Mutations in a minibinder for Dirigent protein 21

The target is Dirigent protein 21 from Arabidopsis thaliana.

Target sequence: ATITESKSFSTTVKAPYPGHKPDKLTHLHFYFHDIVSGDKPTSVQVANGPTTNSSATGFGLVAVVDDKLTVGPEITSEEVGRAQGMYASADQNKLGLLMAFNLVFTKGKFSDSTVAMYGRNPVLSKVREMPIIGGTGAFRFGRGYALAKTLVFNITSGDAVVEYNVYIWH

Starting binder: GEEEIKKELKKIFALAYSLKKKNWTLDEIVEAAGGSDDEDIKKEYKRKDKALLKTLKEFSKSFRKLQAAGALPKNDQAMVSIFQ

The predicted pose of the binder on its target:
């Protein structure tokens, strides 16, 4: 007798199941280097809104980003990954950025794993919290939050160094 | 002229410092007050918030003046990204 199995769009299993591992809490600490100046910026403006150039918050601008993540505050310290994504000035009255980033790790046991960060960055606050909404590789099913704190900013260049502490259940 | 640009540069550095130093969240004000968020604390937050917005508008105006004079980068991103 021939048994024909139909394919289905979805299958659901309840936890726990074979291979289901307990969650763990990982803490990542690194420095984010936003370079908008010079011949080789890592962060570039790609769009404006109709009023961006007269807005006190730059409302409507969009920038695409491929920023270095380092173990220490110096840009020459060991690179641990890249922040790749975009930010937009998304607040007409207060300076608030939509941050949509993949944190892509290139060193150690998390090499080739990513963390997805999507949230509001109220940049004038001393410490900013943004959610971690997912990840890949070691960070599959990941969720948590990131705390960002400005370490160094340069008014004449626009460049910034930002300290990140990221906490991920995965 | 040159003297006008120098005065404006001093102004924008003071404004940027003020924006980073004086930006308190409601939670921070409540914590400094011992955990209470009564009406007096909420009024203080609203006053600080209005003052912050006024300072941000002054900063933006000064930044754009200096951009027009060639003293700061022309891109709008620079004005936004300073405070990250």
């Amino acid at each position: 007798a021939t048994i024909t199995e139909s394919k289905s769009f979805s299958t659901t299993v309840k936890a726990p199941y074979p291979g289901h591992k307990p969650d763990k809490l990982t803490h990542l600490h690194f420095y984010f280097h936003d370079i908008v100046s010079g011949d080789k910026p890592t962060s570039v403006q790609v769009a404006n809104g109709p009023t961006t150039n007269s807005s006190a918050t730059g409302f409507g601008l969009v920038a695409v980003v491929d920023d270095k993540l380092t173990v220490g505050p110096e840009i020459t310290s060991e690179e641990v990954g890249r922040a790749q994504g975009m930010y937009a000035s998304a607040d007409q009255n207060k300076l608030g950025l939509l941050m949509a980033f993949n944190l892509v790790f290139t060193k150690g046991k998390f090499s080739d794993s990513t963390v997805a960060m999507y949230g509001r960055n109220p940049v004038l606050s001393k410490v900013r919290e943004m959610p971690i909404i997912g990840g890949t590789g070691a960070f599959r099913f990941g969720r948590g939050y990131a705390l960002a704190k400005t370490l160094v900013f340069n008014i004449t260049s626009g460049d910034a160094v930002v300290e990140y502490n990221v906490y991920i259940w995965h | 002229g040159e003297e006008e640009i120098k005065k404006e540069l001093k102004k924008i550095f003071a404004l940027a410092y003020s924006l980073k130093k004086k930006n308190w969240t409601l939670d921070e004000i409540v914590e400094a007050a011992g955990g209470s968020d009564d009406e007096d604390i909420k009024k203080e937050y609203k006053r600080k918030d209005k003052a912050l917005l006024k300072t941000l508008k002054e900063f933006s105006k000064s930044f754009r003046k200096l951009q027009a004079a060639g003293a700061l980068p022309k891109n709008d991103q620079a004005m936004v990204s300073i405070f990250q």

All structures and binding changes here are computed predictions, not laboratory measurements.

1. Q: Imagine mutating binder lysine 57 to methionine and serine 81 to tyrosine. Lys57 grazes target Ala56, and Ser81 hydrogen-bonds to the target's Gly158 backbone. How does affinity compare? A: Predicted affinity is far lower, so the start remains the baseline, the best design so far. No reliable pose emerges. Tyrosine may be too bulky, but either mutation could be responsible.

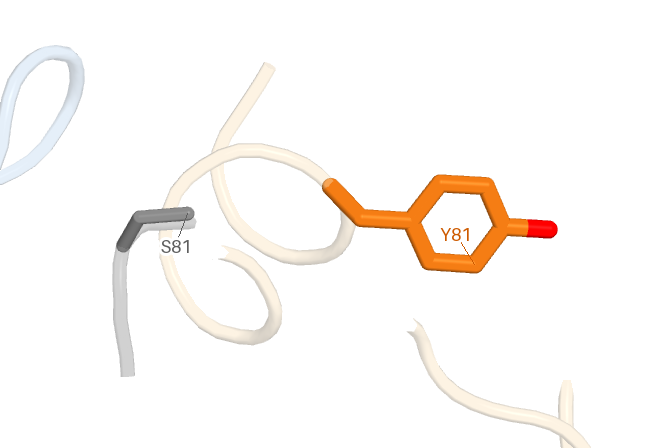
Serine 81 to tyrosine, overlaid with the old side chain gray and the new orange; target residues, elsewhere blue, are too distant to draw. Only one of the repeated predictions is pictured each time, with dashes for its possible hydrogen bonds; a bond that most other predictions lack is treated as absent in the text.

2. Q: Binder Gln77 lies against target Val36, Val44, Gln45 and Ala63 and hydrogen-bonds to Ser43 and Tyr87; binder Phe83 touches target Leu95, Val123 and Leu124. Is glutamine 77 to tyrosine with phenylalanine 83 to glutamate an upgrade? A: No, it is a large predicted downgrade and is dropped. The binder's placement becomes uncertain. A charge probably suits that hydrophobic patch poorly, though its effect is not isolated.

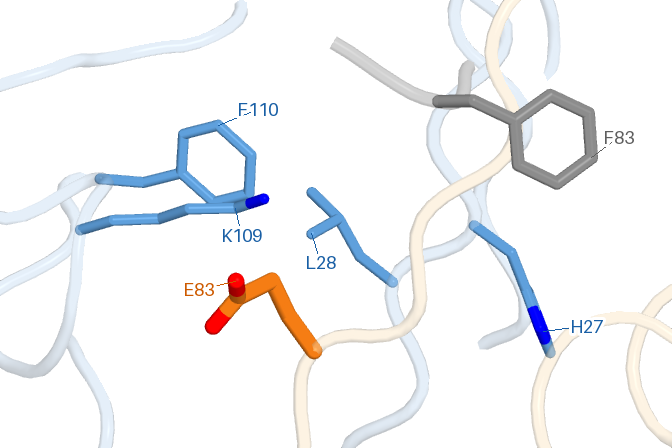
Phenylalanine 83 to glutamate, overlaid on the new pose, with target His27, Leu28, Lys109 and Phe110.

3. Q: Binder Arg64 hydrogen-bonds to the target backbone at Thr52, Asn53 and Ser55, while binder Pro73 rests on target Thr156 and Ser157. Does arginine 64 to glutamine with proline 73 to glutamine strengthen binding? A: No, modelled binding weakens sharply, and the baseline stays. There is no dependable pose, perhaps because arginine's reach, proline's rigidity or both are missed.

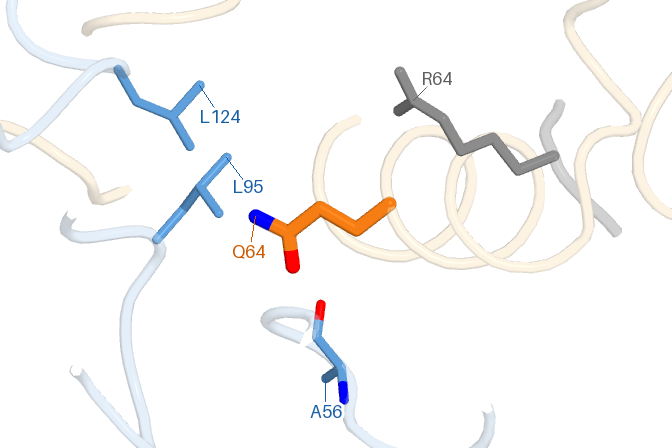
Arginine 64 to glutamine, overlaid on the new pose, with target Ala56, Leu95 and Leu124.

4. Q: Binder Val80 nestles against target Leu61, Leu95 and Leu97. Does binding improve with valine 80 to glycine? A: No, predicted binding declines steeply, so valine stays. No convincing complex forms. Glycine likely leaves a gap among the leucines and loosens the binder's third helix.

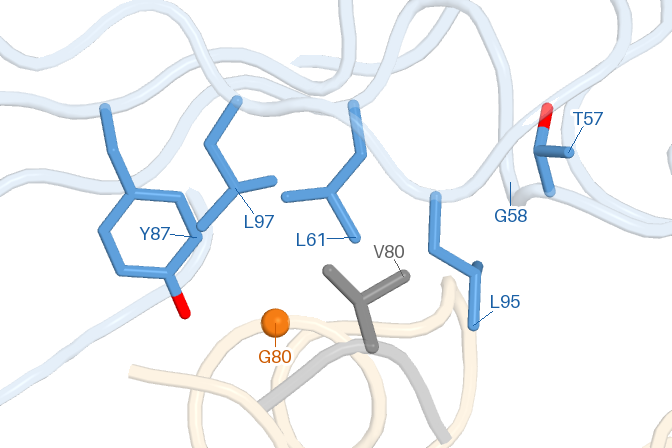
Valine 80 to glycine, with target Leu61, Leu95 and Leu97.

5. Q: Take glutamine 77 to tyrosine alone, at the binder position facing target Val36, Ser43 and Tyr87. Which binds more strongly, variant or baseline? A: The baseline, by a wide predicted margin, and it stands. The variant finds no clear placement, suggesting that tyrosine is too large for this site on the target's strands.

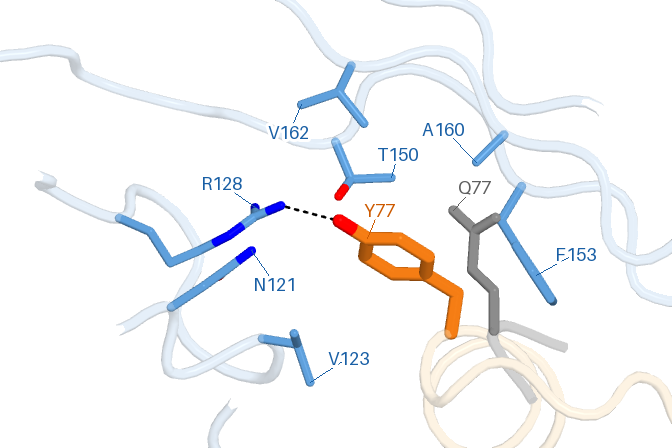
Glutamine 77 to tyrosine, overlaid on the new pose, with target Arg128, Thr150 and Phe153.

6. Q: Imagine glutamine 77 to histidine at that same site, plus glutamine 84 to valine. The binder's terminal Gln84 hydrogen-bonds to target Asp34 and touches Tyr87 and Leu97. How does affinity compare? A: Predicted affinity is higher, and this becomes the baseline. His77 keeps the hydrogen bonds to target Ser43 and Tyr87, while Val84 loses the one to Asp34. Binder Trp24 now engages target Leu124, Ser125 and Lys126. Those added contacts may help, but neither mutation can be credited alone.

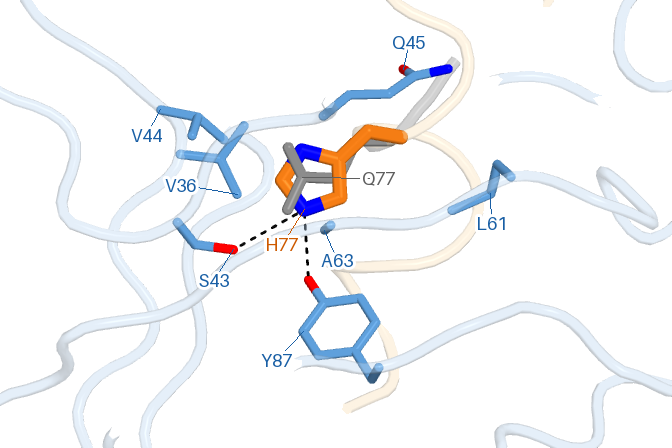
Glutamine 77 to histidine, with target Val36, Ser43 and Tyr87.

7. Q: Binder Leu53 touches target Lys94, and binder His77 bonds to target Ser43 and Tyr87. Is leucine 53 to phenylalanine with histidine 77 to glutamine an upgrade? A: No, it is a major computed downgrade, and neither is kept. Phe53 meets target Asn93 and Gln77 retains both bonds, but binder Trp24 loses its contacts. The larger ring may disturb how the helices sit, though the two effects cannot be separated.

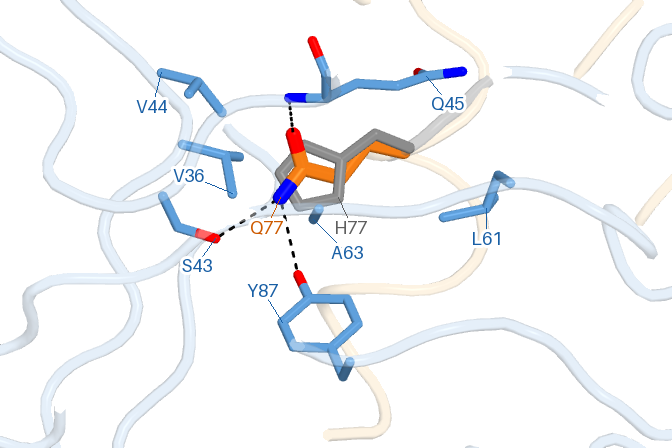
Histidine 77 to glutamine, with target Ser43, Gln45 and Tyr87.

8. Q: Binder His77 fills the space between target Val36, Ser43, Ala63 and Tyr87. Does histidine 77 to alanine bring stronger binding? A: No, binding is expected to weaken greatly, so histidine stays. No trustworthy pose results, probably because a methyl group cannot fill the site.

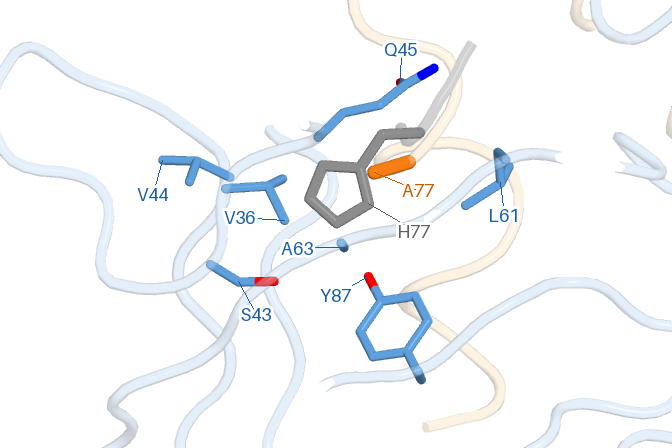
Histidine 77 to alanine, with target Val36, Ala63 and Tyr87.

9. Q: Binder Leu53 and Val84 touch target Lys94 and Tyr87, respectively. Does binding improve with leucine 53 to phenylalanine and valine 84 to glutamine? A: No, modelled binding declines heavily, and the baseline holds. Phe53 meets target Asn93, Gln84 bonds to target Asp34, and binder Trp24 disengages. Suspicion falls on Phe53, shared with step 7, although neither step isolates it.

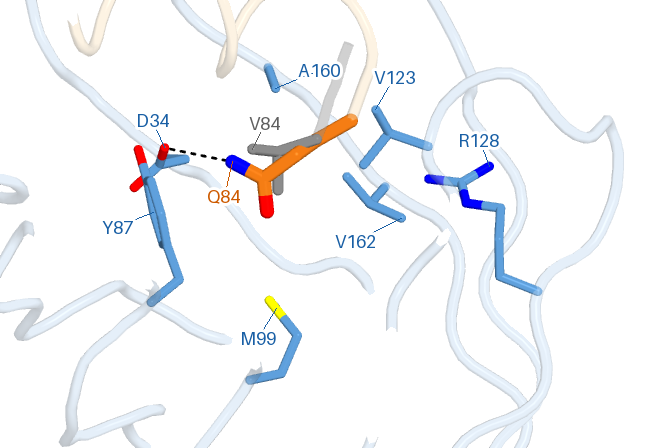
Valine 84 to glutamine, with target Asp34, Tyr87 and Arg128.

10. Q: Binder Val84 touches target Tyr87, and its backbone bonds to target Arg128 and Thr150. How does valine 84 to tyrosine rank against the baseline? A: The baseline is predicted to bind far more strongly and is retained. Tyr84 adds contacts with target Phe32, Asp34, Leu97 and Met99, yet binder Trp24 lets go. Accommodating the ring may shift the binder at a cost elsewhere.

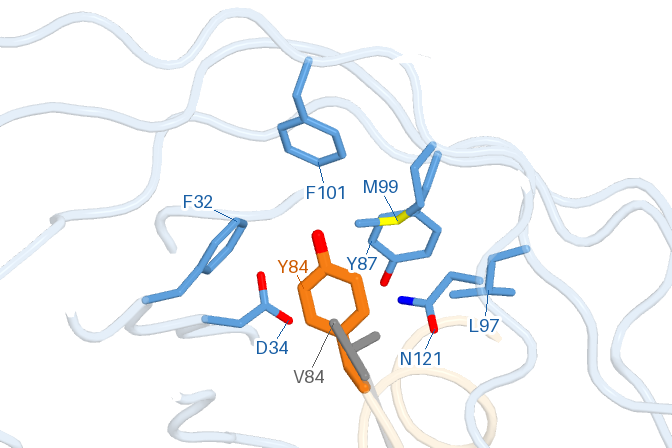
Valine 84 to tyrosine, with target Phe32, Asp34, Leu97 and Met99.

11. Q: Imagine histidine 77 to serine, replacing the binder ring that lies against target Val36, Gln45, Ala63 and Tyr87. How does affinity compare? A: Computed affinity is much lower, and histidine remains. Ser77 reaches only target Gln45. As with alanine, the side chain seems too small.

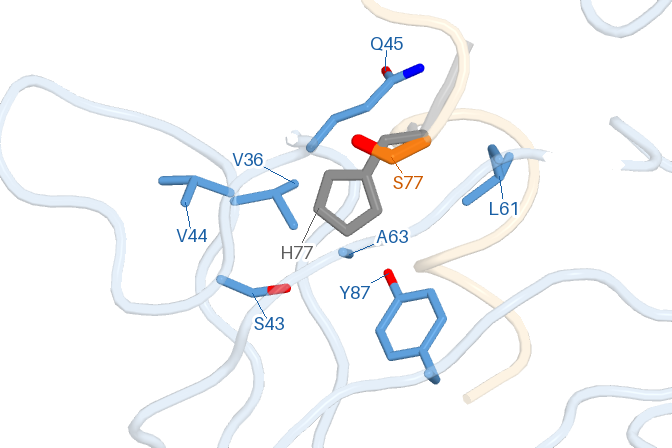
Histidine 77 to serine, with target Val36, Gln45 and Tyr87.

12. Q: Binder Pro73, in the loop before the third helix, leans on target Thr156 and Ser157. Is proline 73 to histidine an upgrade? A: No, it is a severe predicted downgrade and is discarded. The pose is unresolved, as in step 3. Proline's constrained backbone may help aim the helix at the target.

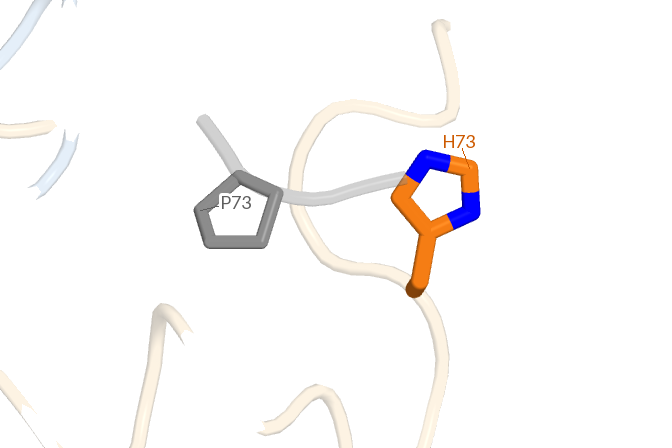
Proline 73 to histidine, overlaid on the new pose, with no target residue near enough to draw.

13. Q: Binder Leu56, in the second helix, contacts target Leu95. Does leucine 56 to phenylalanine strengthen binding? A: No, predicted binding weakens greatly, so leucine stays. Phe56 also reaches target Ala56, Thr57 and Leu124, but binder Leu19 and Asn23 lose their hold on Leu124. The ring may displace the first helix along that target loop.

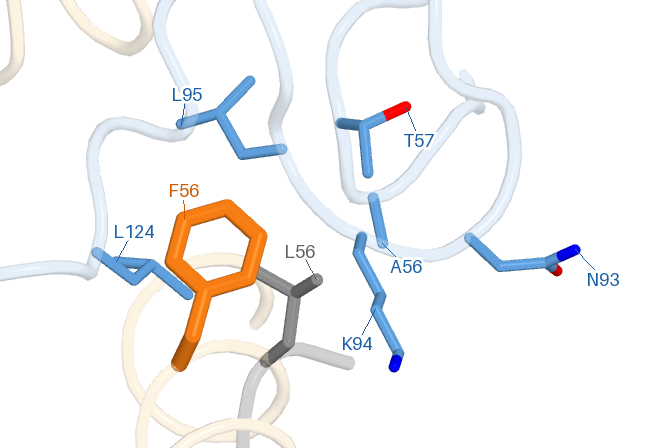
Leucine 56 to phenylalanine, with target Ala56, Thr57, Leu95 and Leu124.

14. Q: Binder Asn23 touches target Leu124 and hydrogen-bonds to Ser125; binder His77 bonds to target Ser43 and Tyr87. How does asparagine 23 to glutamine with histidine 77 to isoleucine rank? A: The variant is predicted to bind slightly more strongly and becomes the baseline. Gln23 lies against target Leu124 and Ser125, and Ile77 keeps histidine's neighbours without its side-chain hydrogen bonds. Filling that site may matter more than polarity, though either mutation could supply the gain.

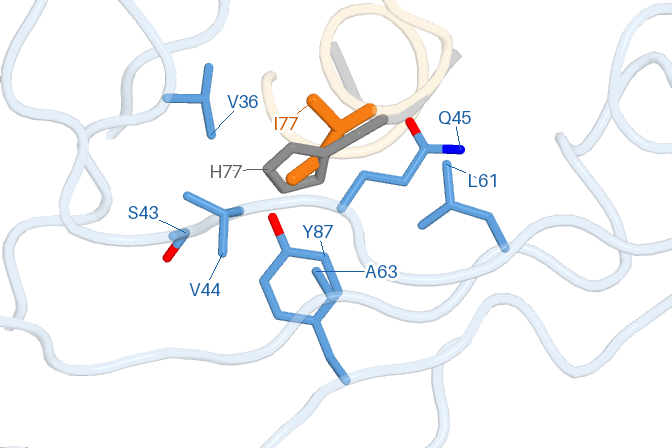
Histidine 77 to isoleucine, with target Val36, Ala63 and Tyr87.

15. Q: Binder Val84 now touches target Asp34, Tyr87, Leu97 and Met99. Imagine valine 84 to glutamine alone: how does affinity compare? A: Predicted affinity is slightly higher, and the mutation is kept. Gln84 and binder Ser81 both hydrogen-bond to target Asp34, whose carboxylate plausibly prefers an amide to valine. This adds to the suspicion of Phe53 in step 9, although the background differs.

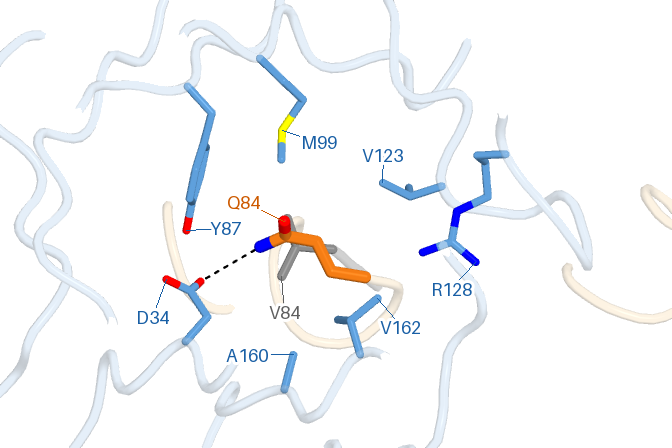
Valine 84 to glutamine, with target Asp34, Met99 and Arg128.

The best design overall comes from step 15 and is predicted to bind far better than the start. Its net mutations are asparagine 23 to glutamine and glutamine 77 to isoleucine.

Final binder: GEEEIKKELKKIFALAYSLKKKQWTLDEIVEAAGGSDDEDIKKEYKRKDKALLKTLKEFSKSFRKLQAAGALPKNDIAMVSIFQ

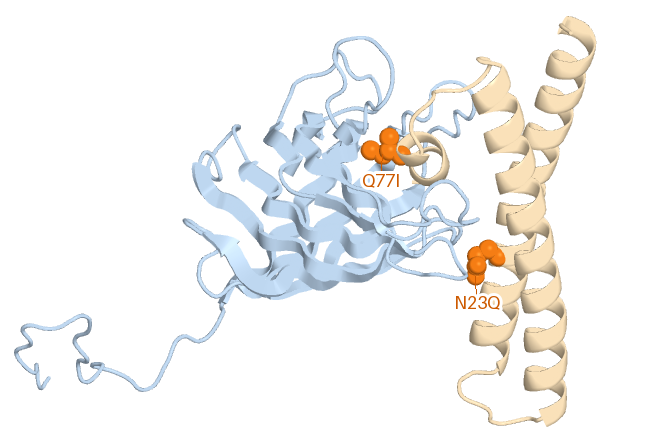
The final complex, with the target pale blue, the binder pale orange and side chains that differ from the start as orange spheres.

The predictions favor a binder whose third helix fits closely against the target's strands and nearby loops. That means a medium-sized residue at binder position 77, such as isoleucine or histidine, with hydrophobic Val80 and probably Phe83 against the target's leucines. At binder position 84, glutamine facing target Asp34 has a slight edge over valine in the final background. Around this core, they favor keeping binder Pro73 and Leu56, and less certainly Leu53, Arg64, Ser81 and the contacts of Gln23 and Trp24 with the target's Leu124 loop. They disfavor very small side chains at binder positions 77 and 80, tyrosine at 77 or 84, and phenylalanine at 56, even where a large ring touches more of the target.